# Designing a minibinder against a gammaproteobacterial Nudix hydrolase domain-containing protein

The surface this binder covers is mostly loops and strands, with a cluster of hydrophobic side chains among many polar and charged groups. It belongs to a Nudix hydrolase domain-containing protein from Gammaproteobacteria, and the 80-residue minibinder meets it mainly through its fourth helix and C-terminus. All structures and outcomes here are predicted by computation, not measured.

Target sequence: MEERIRKRDVKVCPVVLRKSGNYRELLLFEHPLAEVQLVKGTLEPSDISIESAALRELEEESGLSSVSSAHYLDCWESGFQNQLWHFVLCEIDQELPNSWSFFTQDDGGHEFNFFWHKVGSKPDFKCHKVFFDAIKQVEILCI

Starting binder: MSQEEVFSYLEEALKYPGEADAILEELNKKAEADGNPDLNDLLEMFSEYDEFKKKNPGDKEEVSKYLIISIYLFIDISRH

Computed backbone of the complex, before any changes:
Amino acid sequence: MEERIRKRDVKVCPVVLRKSGNYRELLLFEHPLAEVQLVKGTLEPSDISIESAALRELEEESGLSSVSSAHYLDCWESGFQNQLWHFVLCEIDQELPNSWSFFTQDDGGHEFNFFWHKVGSKPDFKCHKVFFDAIKQVEILCI
Amino acid sequence: MSQEEVFSYLEEALKYPGEADAILEELNKKAEADGNPDLNDLLEMFSEYDEFKKKNPGDKEEVSKYLIISIYLFIDISRH
């Protein structure tokens, strides 16, 4: 490749939902330095599928490794750096805690604090516009 | 301009906060001259930082905190 044109950046976003009575909750986390986010990561050449990339990213960022099934939802034009995001619904049959902390090695190590957001409710947290928009897209895809 | 080059500037600004504005001004000039639309989100971050500085004159601690968070968000969204 003789040019410096950047290849399109492709992200995979594992979506974790749980039922709480008549509504669903979406798994999010608070980055200690960078506000609230969804779990996401870059699709790597070693990933054999979009779904397996989602499972890998979920385990790497949250410690969750007991996904019972993964269902591709859609791809999405994020509007940030021309990134294309793939959303994958990751179903977990076991009960998960209302919150937990997970230490990740990324960028020198950070402790991510996981919590649940009521799907369809107004966010009561700060997040970058791309994550605000991503949460809205997940709500559309999962209603 | 490569993503690694952008990150090098941003990480240097975090390492040397007293020189951050000069480092970021150089990066901004390079990004504008490059003309690559994939750098528009970087330029938007600089515009928002400049607006925050103007709205909070003399509040150096809050301005520095805002910049640090902005850089980490940008790197994290880009890298991960």

Every swap is in the binder, and each mutant is built on the running best.

## 1. H80R

H80R is predicted to improve binding and becomes the running best. The binder's terminal histidine offers only a backbone hydrogen bond to target Lys40. Arginine forms a salt bridge with target Glu61 and hydrogen bonds with Gln37, Lys40 and Thr42. Its reach and charge probably outweigh the loss of binder Arg79's salt bridge in this model.

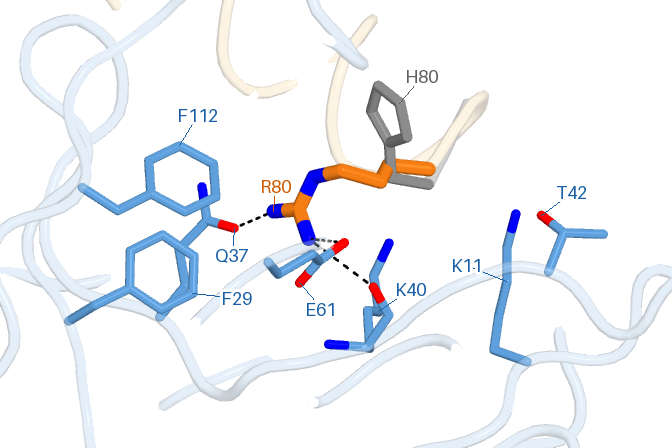
H80R, old side chain gray and new orange, with target residues including Gln37, Lys40, Thr42 and Glu61 in blue. Each close-up shows one of several predicted models, with close polar atoms joined by dashes; some don't hold up in repeat predictions, and the text doesn't count them.

## 2. L73Q

With L73Q, the predicted effect is strongly positive, and the swap is kept. Leucine rests against target Ala34 and Glu35. Glutamine hydrogen-bonds to Glu35 and the Ala34 backbone while touching Ala34 and His128, so its amide likely satisfies polar groups that leucine can only cover.

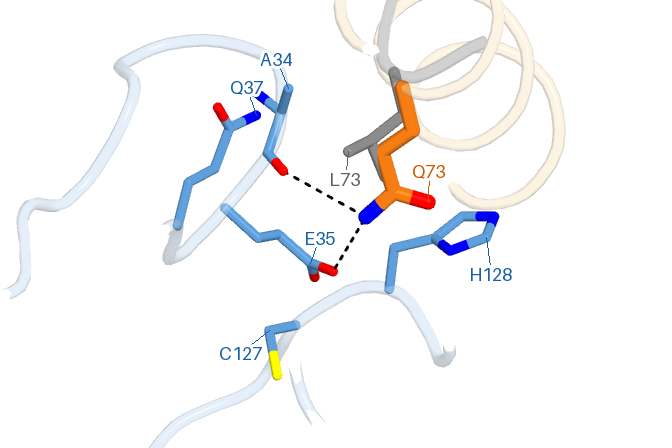
L73Q beside target Ala34, Glu35 and His128.

## 3. F74H

F74H scores below the running best. Histidine preserves the contact with target Phe80 and adds a hydrogen bond to Gln81, but binder Asp41 loses its hold on both residues. That loss may cost more than the new bond returns.

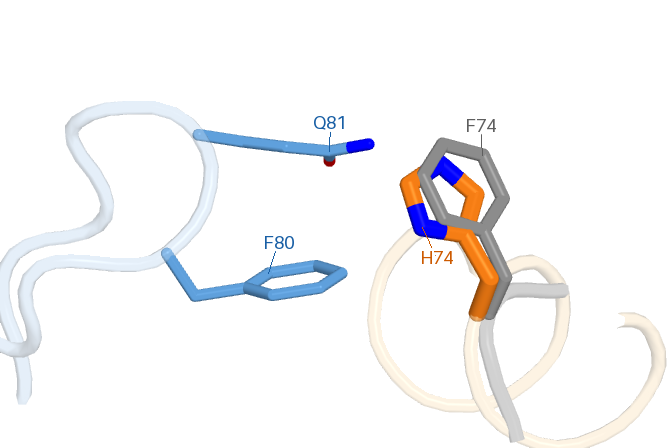
F74H with target Phe80 and Gln81.

## 4. Y72F and R80D

Together, Y72F and R80D are predicted to impair binding. Either ring at 72 lies against target Leu33. Aspartate at 80 gives up most of arginine's network and puts negative charge near target Glu57, Glu61 and Asp106. Repulsion is a plausible cause, though neither swap is tested alone.

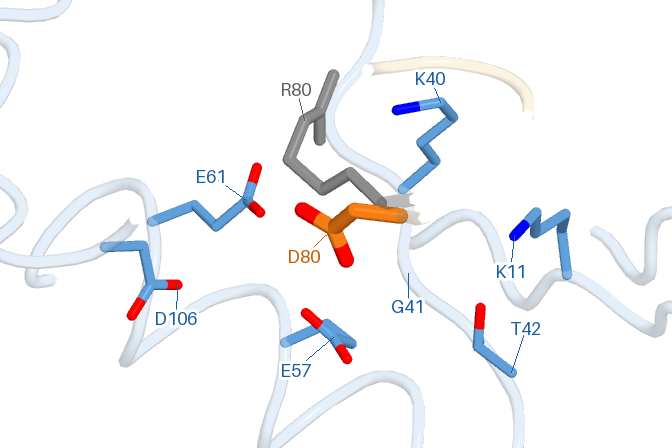
R80D near target Lys40, Glu57, Glu61 and Asp106.

## 5. D41N

D41N scores above the running best and is carried forward. Like aspartate, asparagine touches target Phe80 and bonds to the Gln81 backbone. It also bonds to the backbone of target Gly79, presumably because its amide can donate a hydrogen bond where a carboxylate cannot.

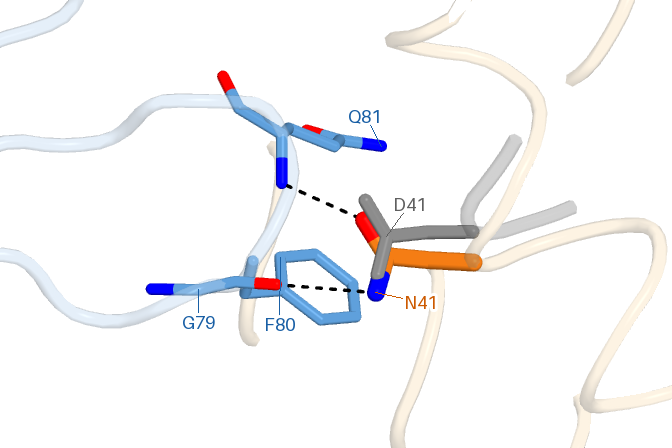
D41N alongside target Gly79, Phe80 and Gln81.

## 6. I69E

The predicted effect of I69E is negative. Isoleucine sits against target Glu35, whereas glutamate only grazes Leu33, and binder Arg79 loses its salt bridge. An acidic side chain probably makes a poor neighbor for target Glu35.

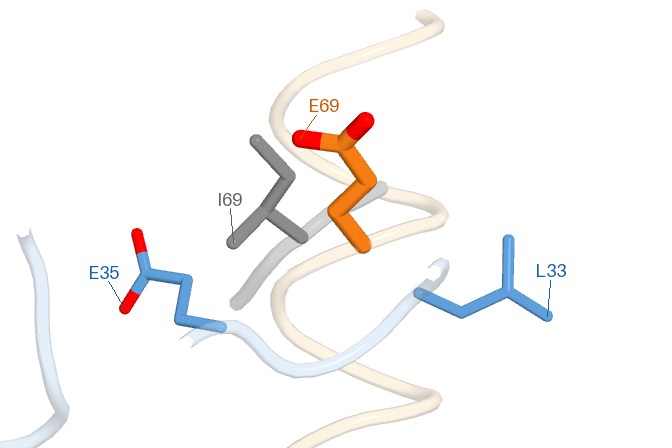
I69E with target Leu33 and Glu35.

## 7. I77L

I77L scores about level, so isoleucine stays. Isoleucine nestles among target Phe80, His128, Val130 and Phe131. Leucine trades Val130 for Trp85 and drops a backbone bond to Lys40, which suggests the pocket accepts either branched aliphatic shape.

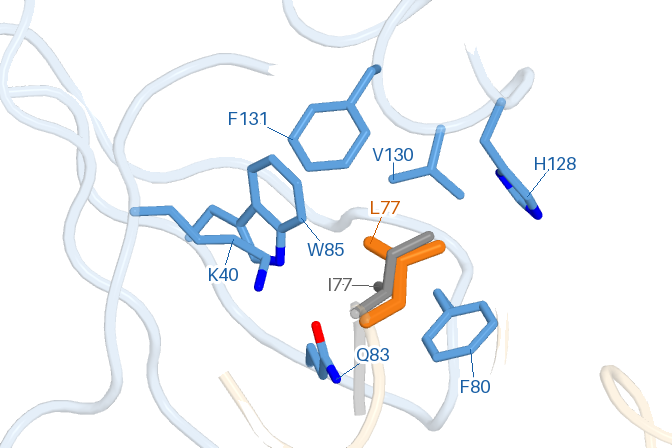
I77L among target Phe80, Trp85, His128, Val130 and Phe131.

## 8. D76K and R80S

The mutant carrying D76K and R80S scores far below the running best. Lysine exchanges a hydrogen bond to target Gln37 for salt bridges with Asp106 and Asp107. Serine reduces arginine's network to a bond with target Lys40, and binder Asn41 also loses contacts. The new bridges apparently cannot compensate, though each swap's share is unknown.

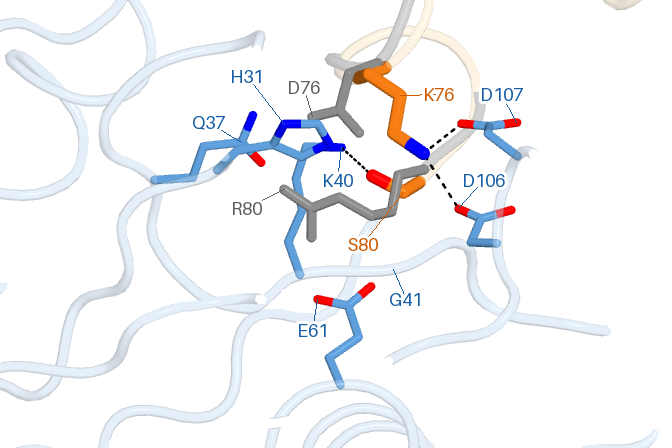
D76K and R80S with target Gln37, Lys40, Glu61, Asp106 and Asp107.

## 9. R79K

R79K leaves predicted binding essentially unchanged and is not kept. Lysine retains the backbone hydrogen bond to target Thr42 but loses the salt bridge to Asp107, hinting that this bridge contributes little.

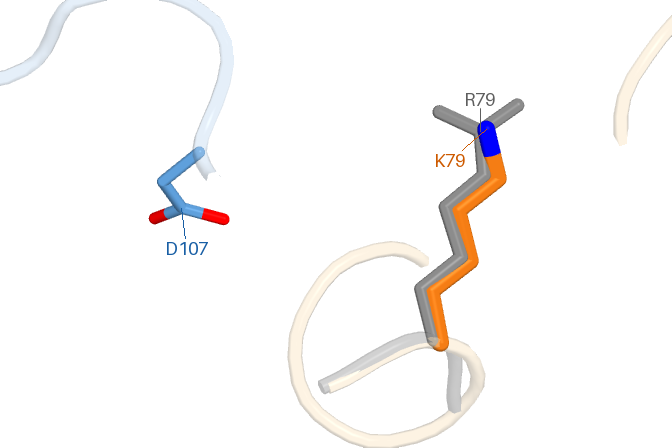
R79K beside target Asp107.

## 10. N41P

N41P is predicted to impair binding. Proline touches target Phe80 and Gln81 but lacks asparagine's hydrogen bonds to the Gly79 and Gln81 backbone. It has no donor to offer and may also strain the binder's third helix.

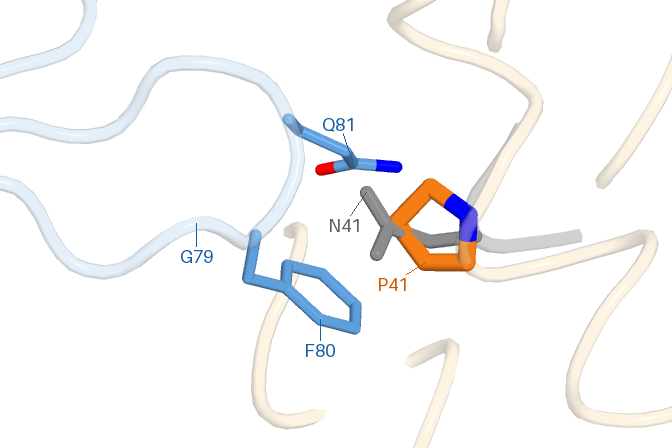
N41P with target Gly79, Phe80 and Gln81.

## 11. N41L and I77M

For N41L plus I77M, the predicted effect is strongly negative. Leucine still meets target Phe80 but forfeits the bonds to Gly79 and Gln81. Methionine occupies isoleucine's pocket without the backbone bond to target Lys40. Lost hydrogen bonds and a more flexible pocket residue could both contribute.

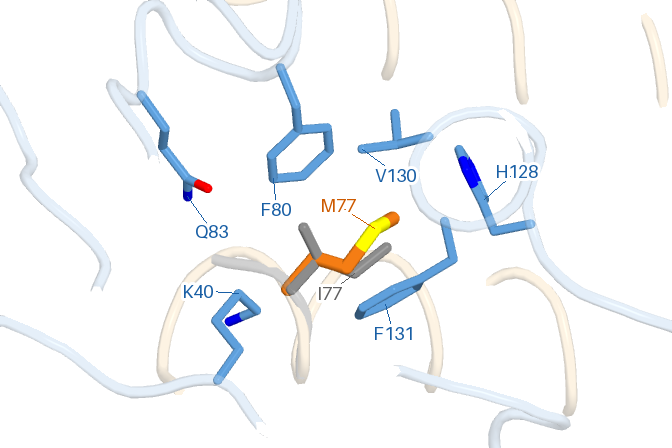
I77M among target Phe80, His128, Val130 and Phe131.

## 12. N41D and Y72H

N41D with Y72H scores about even with the running best, which stands. Aspartate loses the bond to target Gly79, while histidine maintains tyrosine's contact with Leu33. Since asparagine beats aspartate in mutant 5, histidine might offset a loss, but the contacts do not show how.

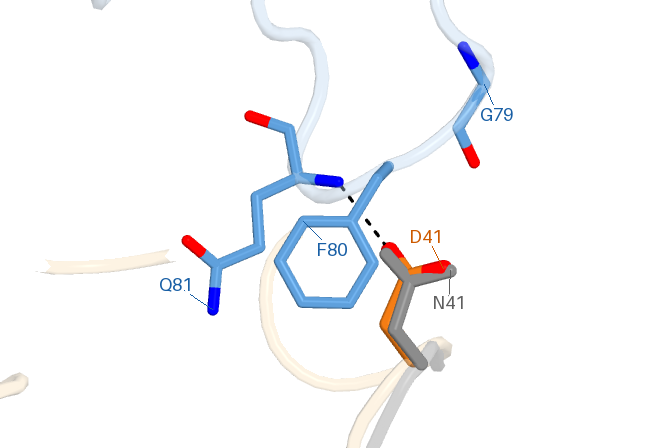
N41D next to target Gly79, Phe80 and Gln81.

## 13. I77D

I77D is predicted to impair binding severely. Isoleucine fills the pocket around target Phe80 and Phe131, but the aspartate mutant cannot be placed reliably, leaving no new contacts to interpret. The cost of burying a charge is the likely reason.

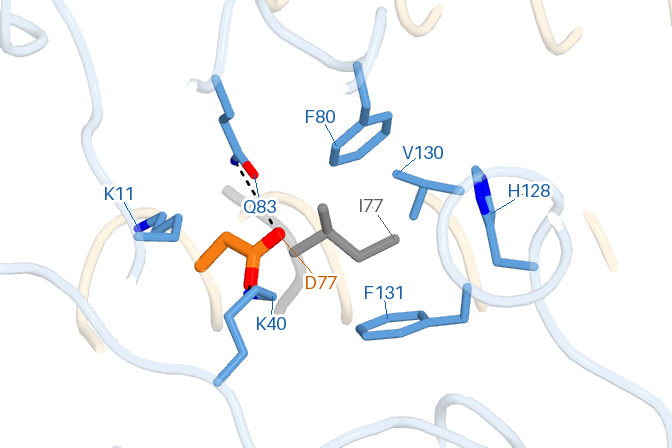
I77D with target Phe80, His128, Val130 and Phe131.

## 14. S78M and R79M

Combining S78M and R79M has a large negative predicted effect. At 78, simple packing replaces serine's hydrogen bond to target Gln81. At 79, methionine only brushes target Lys11 and Thr42, losing the Thr42 bond and Asp107 bridge. This polar patch may suit two methionines poorly, but their effects cannot be separated.

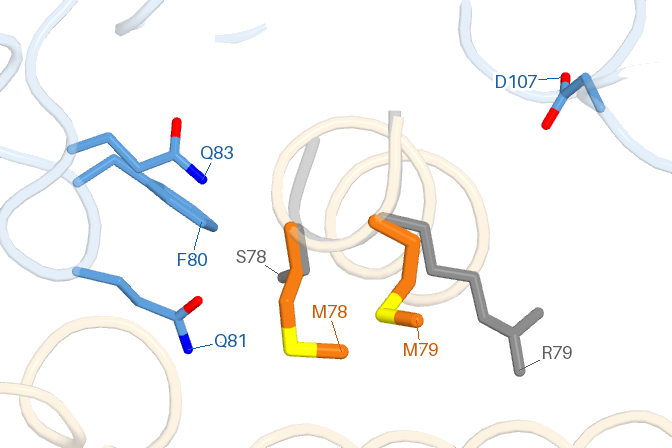
S78M and R79M near target Gln81, Gln83 and Asp107.

## 15. I77H

I77H scores far below the running best. Histidine stays in the pocket and reaches target Gln37, but loses Val130 and the backbone bond to Lys40. Binder Arg80 also loses a bond to target Thr42. A flat, polar ring seems a poor substitute for branched hydrocarbon here.

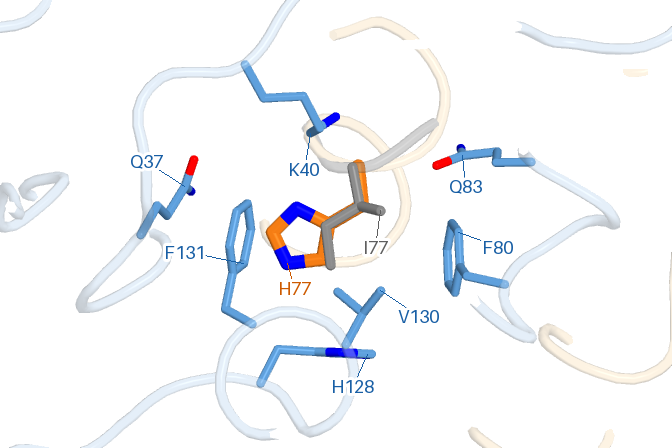
I77H among target Gln37, Phe80, His128, Val130 and Phe131.

## 16. R79V

The predicted effect of R79V is roughly neutral, and arginine remains. Valine keeps the backbone bond to target Thr42 without bridging to Asp107. As with lysine, the main chain appears to matter more than the salt bridge.

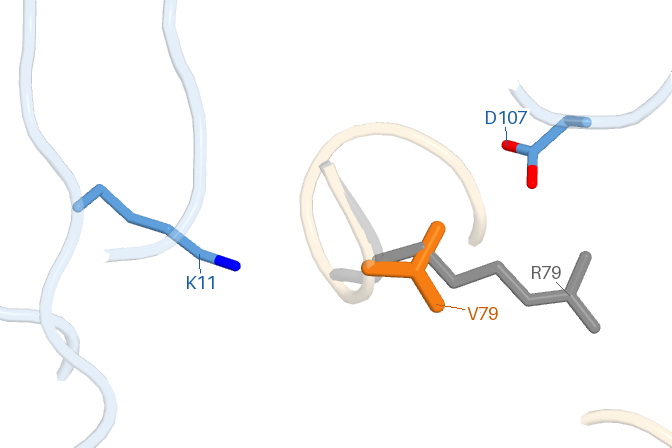
R79V with target Lys11 and Asp107.

## 17. D38H and Y72W

D38H and Y72W together make little predicted difference and are set aside. Either residue at 38 only skims target Gln81 and Asn82. Tryptophan keeps the contact with target Leu33 and adds His110, with no evident benefit.

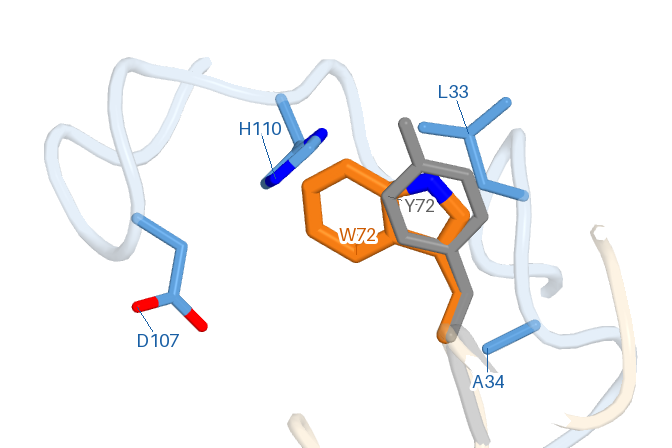
Y72W beside target Leu33 and His110.

## 18. I68S and F74Y

I68S with F74Y is predicted to improve binding, and both swaps are kept. Neither residue at 68 contacts the target consistently. Tyrosine preserves the packing against target Phe80 and adds a hydrogen bond to Gln81, without the losses at binder position 41 seen with histidine. That could explain the gain, although I68S may contribute indirectly.

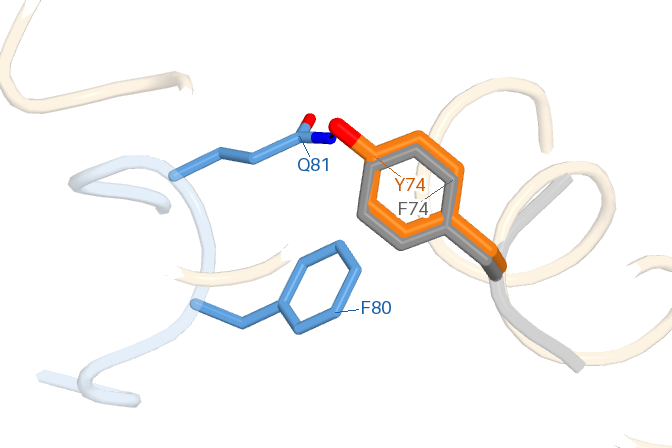
F74Y alongside target Phe80 and Gln81.

## 19. D38E

D38E scores on a par with the running best, so aspartate stays. In this background, aspartate forms a salt bridge with target Arg6 and touches Gln81. Glutamate does both and also reaches Asn82, but the extra length seems to add little.

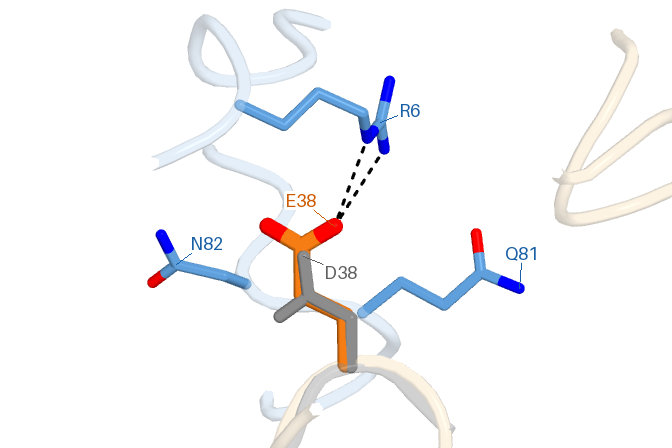
D38E with target Arg6, Gln81 and Asn82.

## The overall best and what the target wants

The overall best is mutant 18, which carries D41N, I68S, L73Q, F74Y and H80R. It scores far above the start, and its interface is predicted with confidence.

Final binder: MSQEEVFSYLEEALKYPGEADAILEELNKKAEADGNPDLNNLLEMFSEYDEFKKKNPGDKEEVSKYLSISIYQYIDISRR

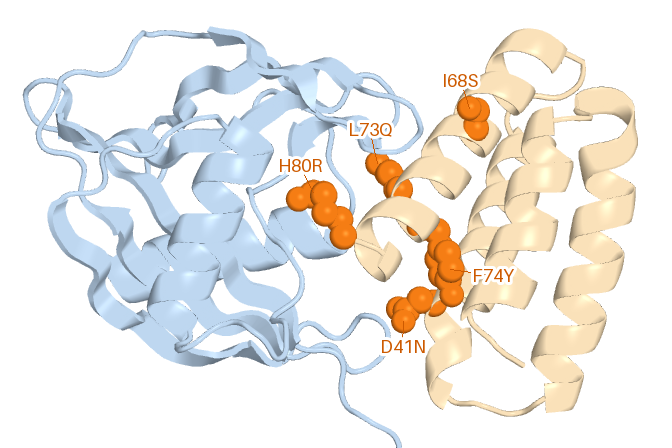
The final complex, target pale blue and binder pale orange, with side chains that differ from the start as orange spheres.

The predictions favor a hydrophobic anchor surrounded by well-matched polar groups. The anchor is binder position 77, where isoleucine or leucine suits the target pocket around Phe80, His128 and Phe131. Around it, they favor glutamine at 73 for target Ala34 and Glu35, arginine at 80 for target Glu61, and asparagine at 41 for the target backbone at Gly79 and Gln81. Tyrosine at 74, aspartate at 76 and serine at 78 look worth keeping, though that evidence comes from paired swaps.

Binder positions 38, 72 and 79 appear more forgiving, although only aromatic rings are tried at 72. The predictions argue against aspartate or histidine at 77, glutamate in place of isoleucine at 69, histidine at 74, proline at 41, and probably a short or acidic side chain at 80.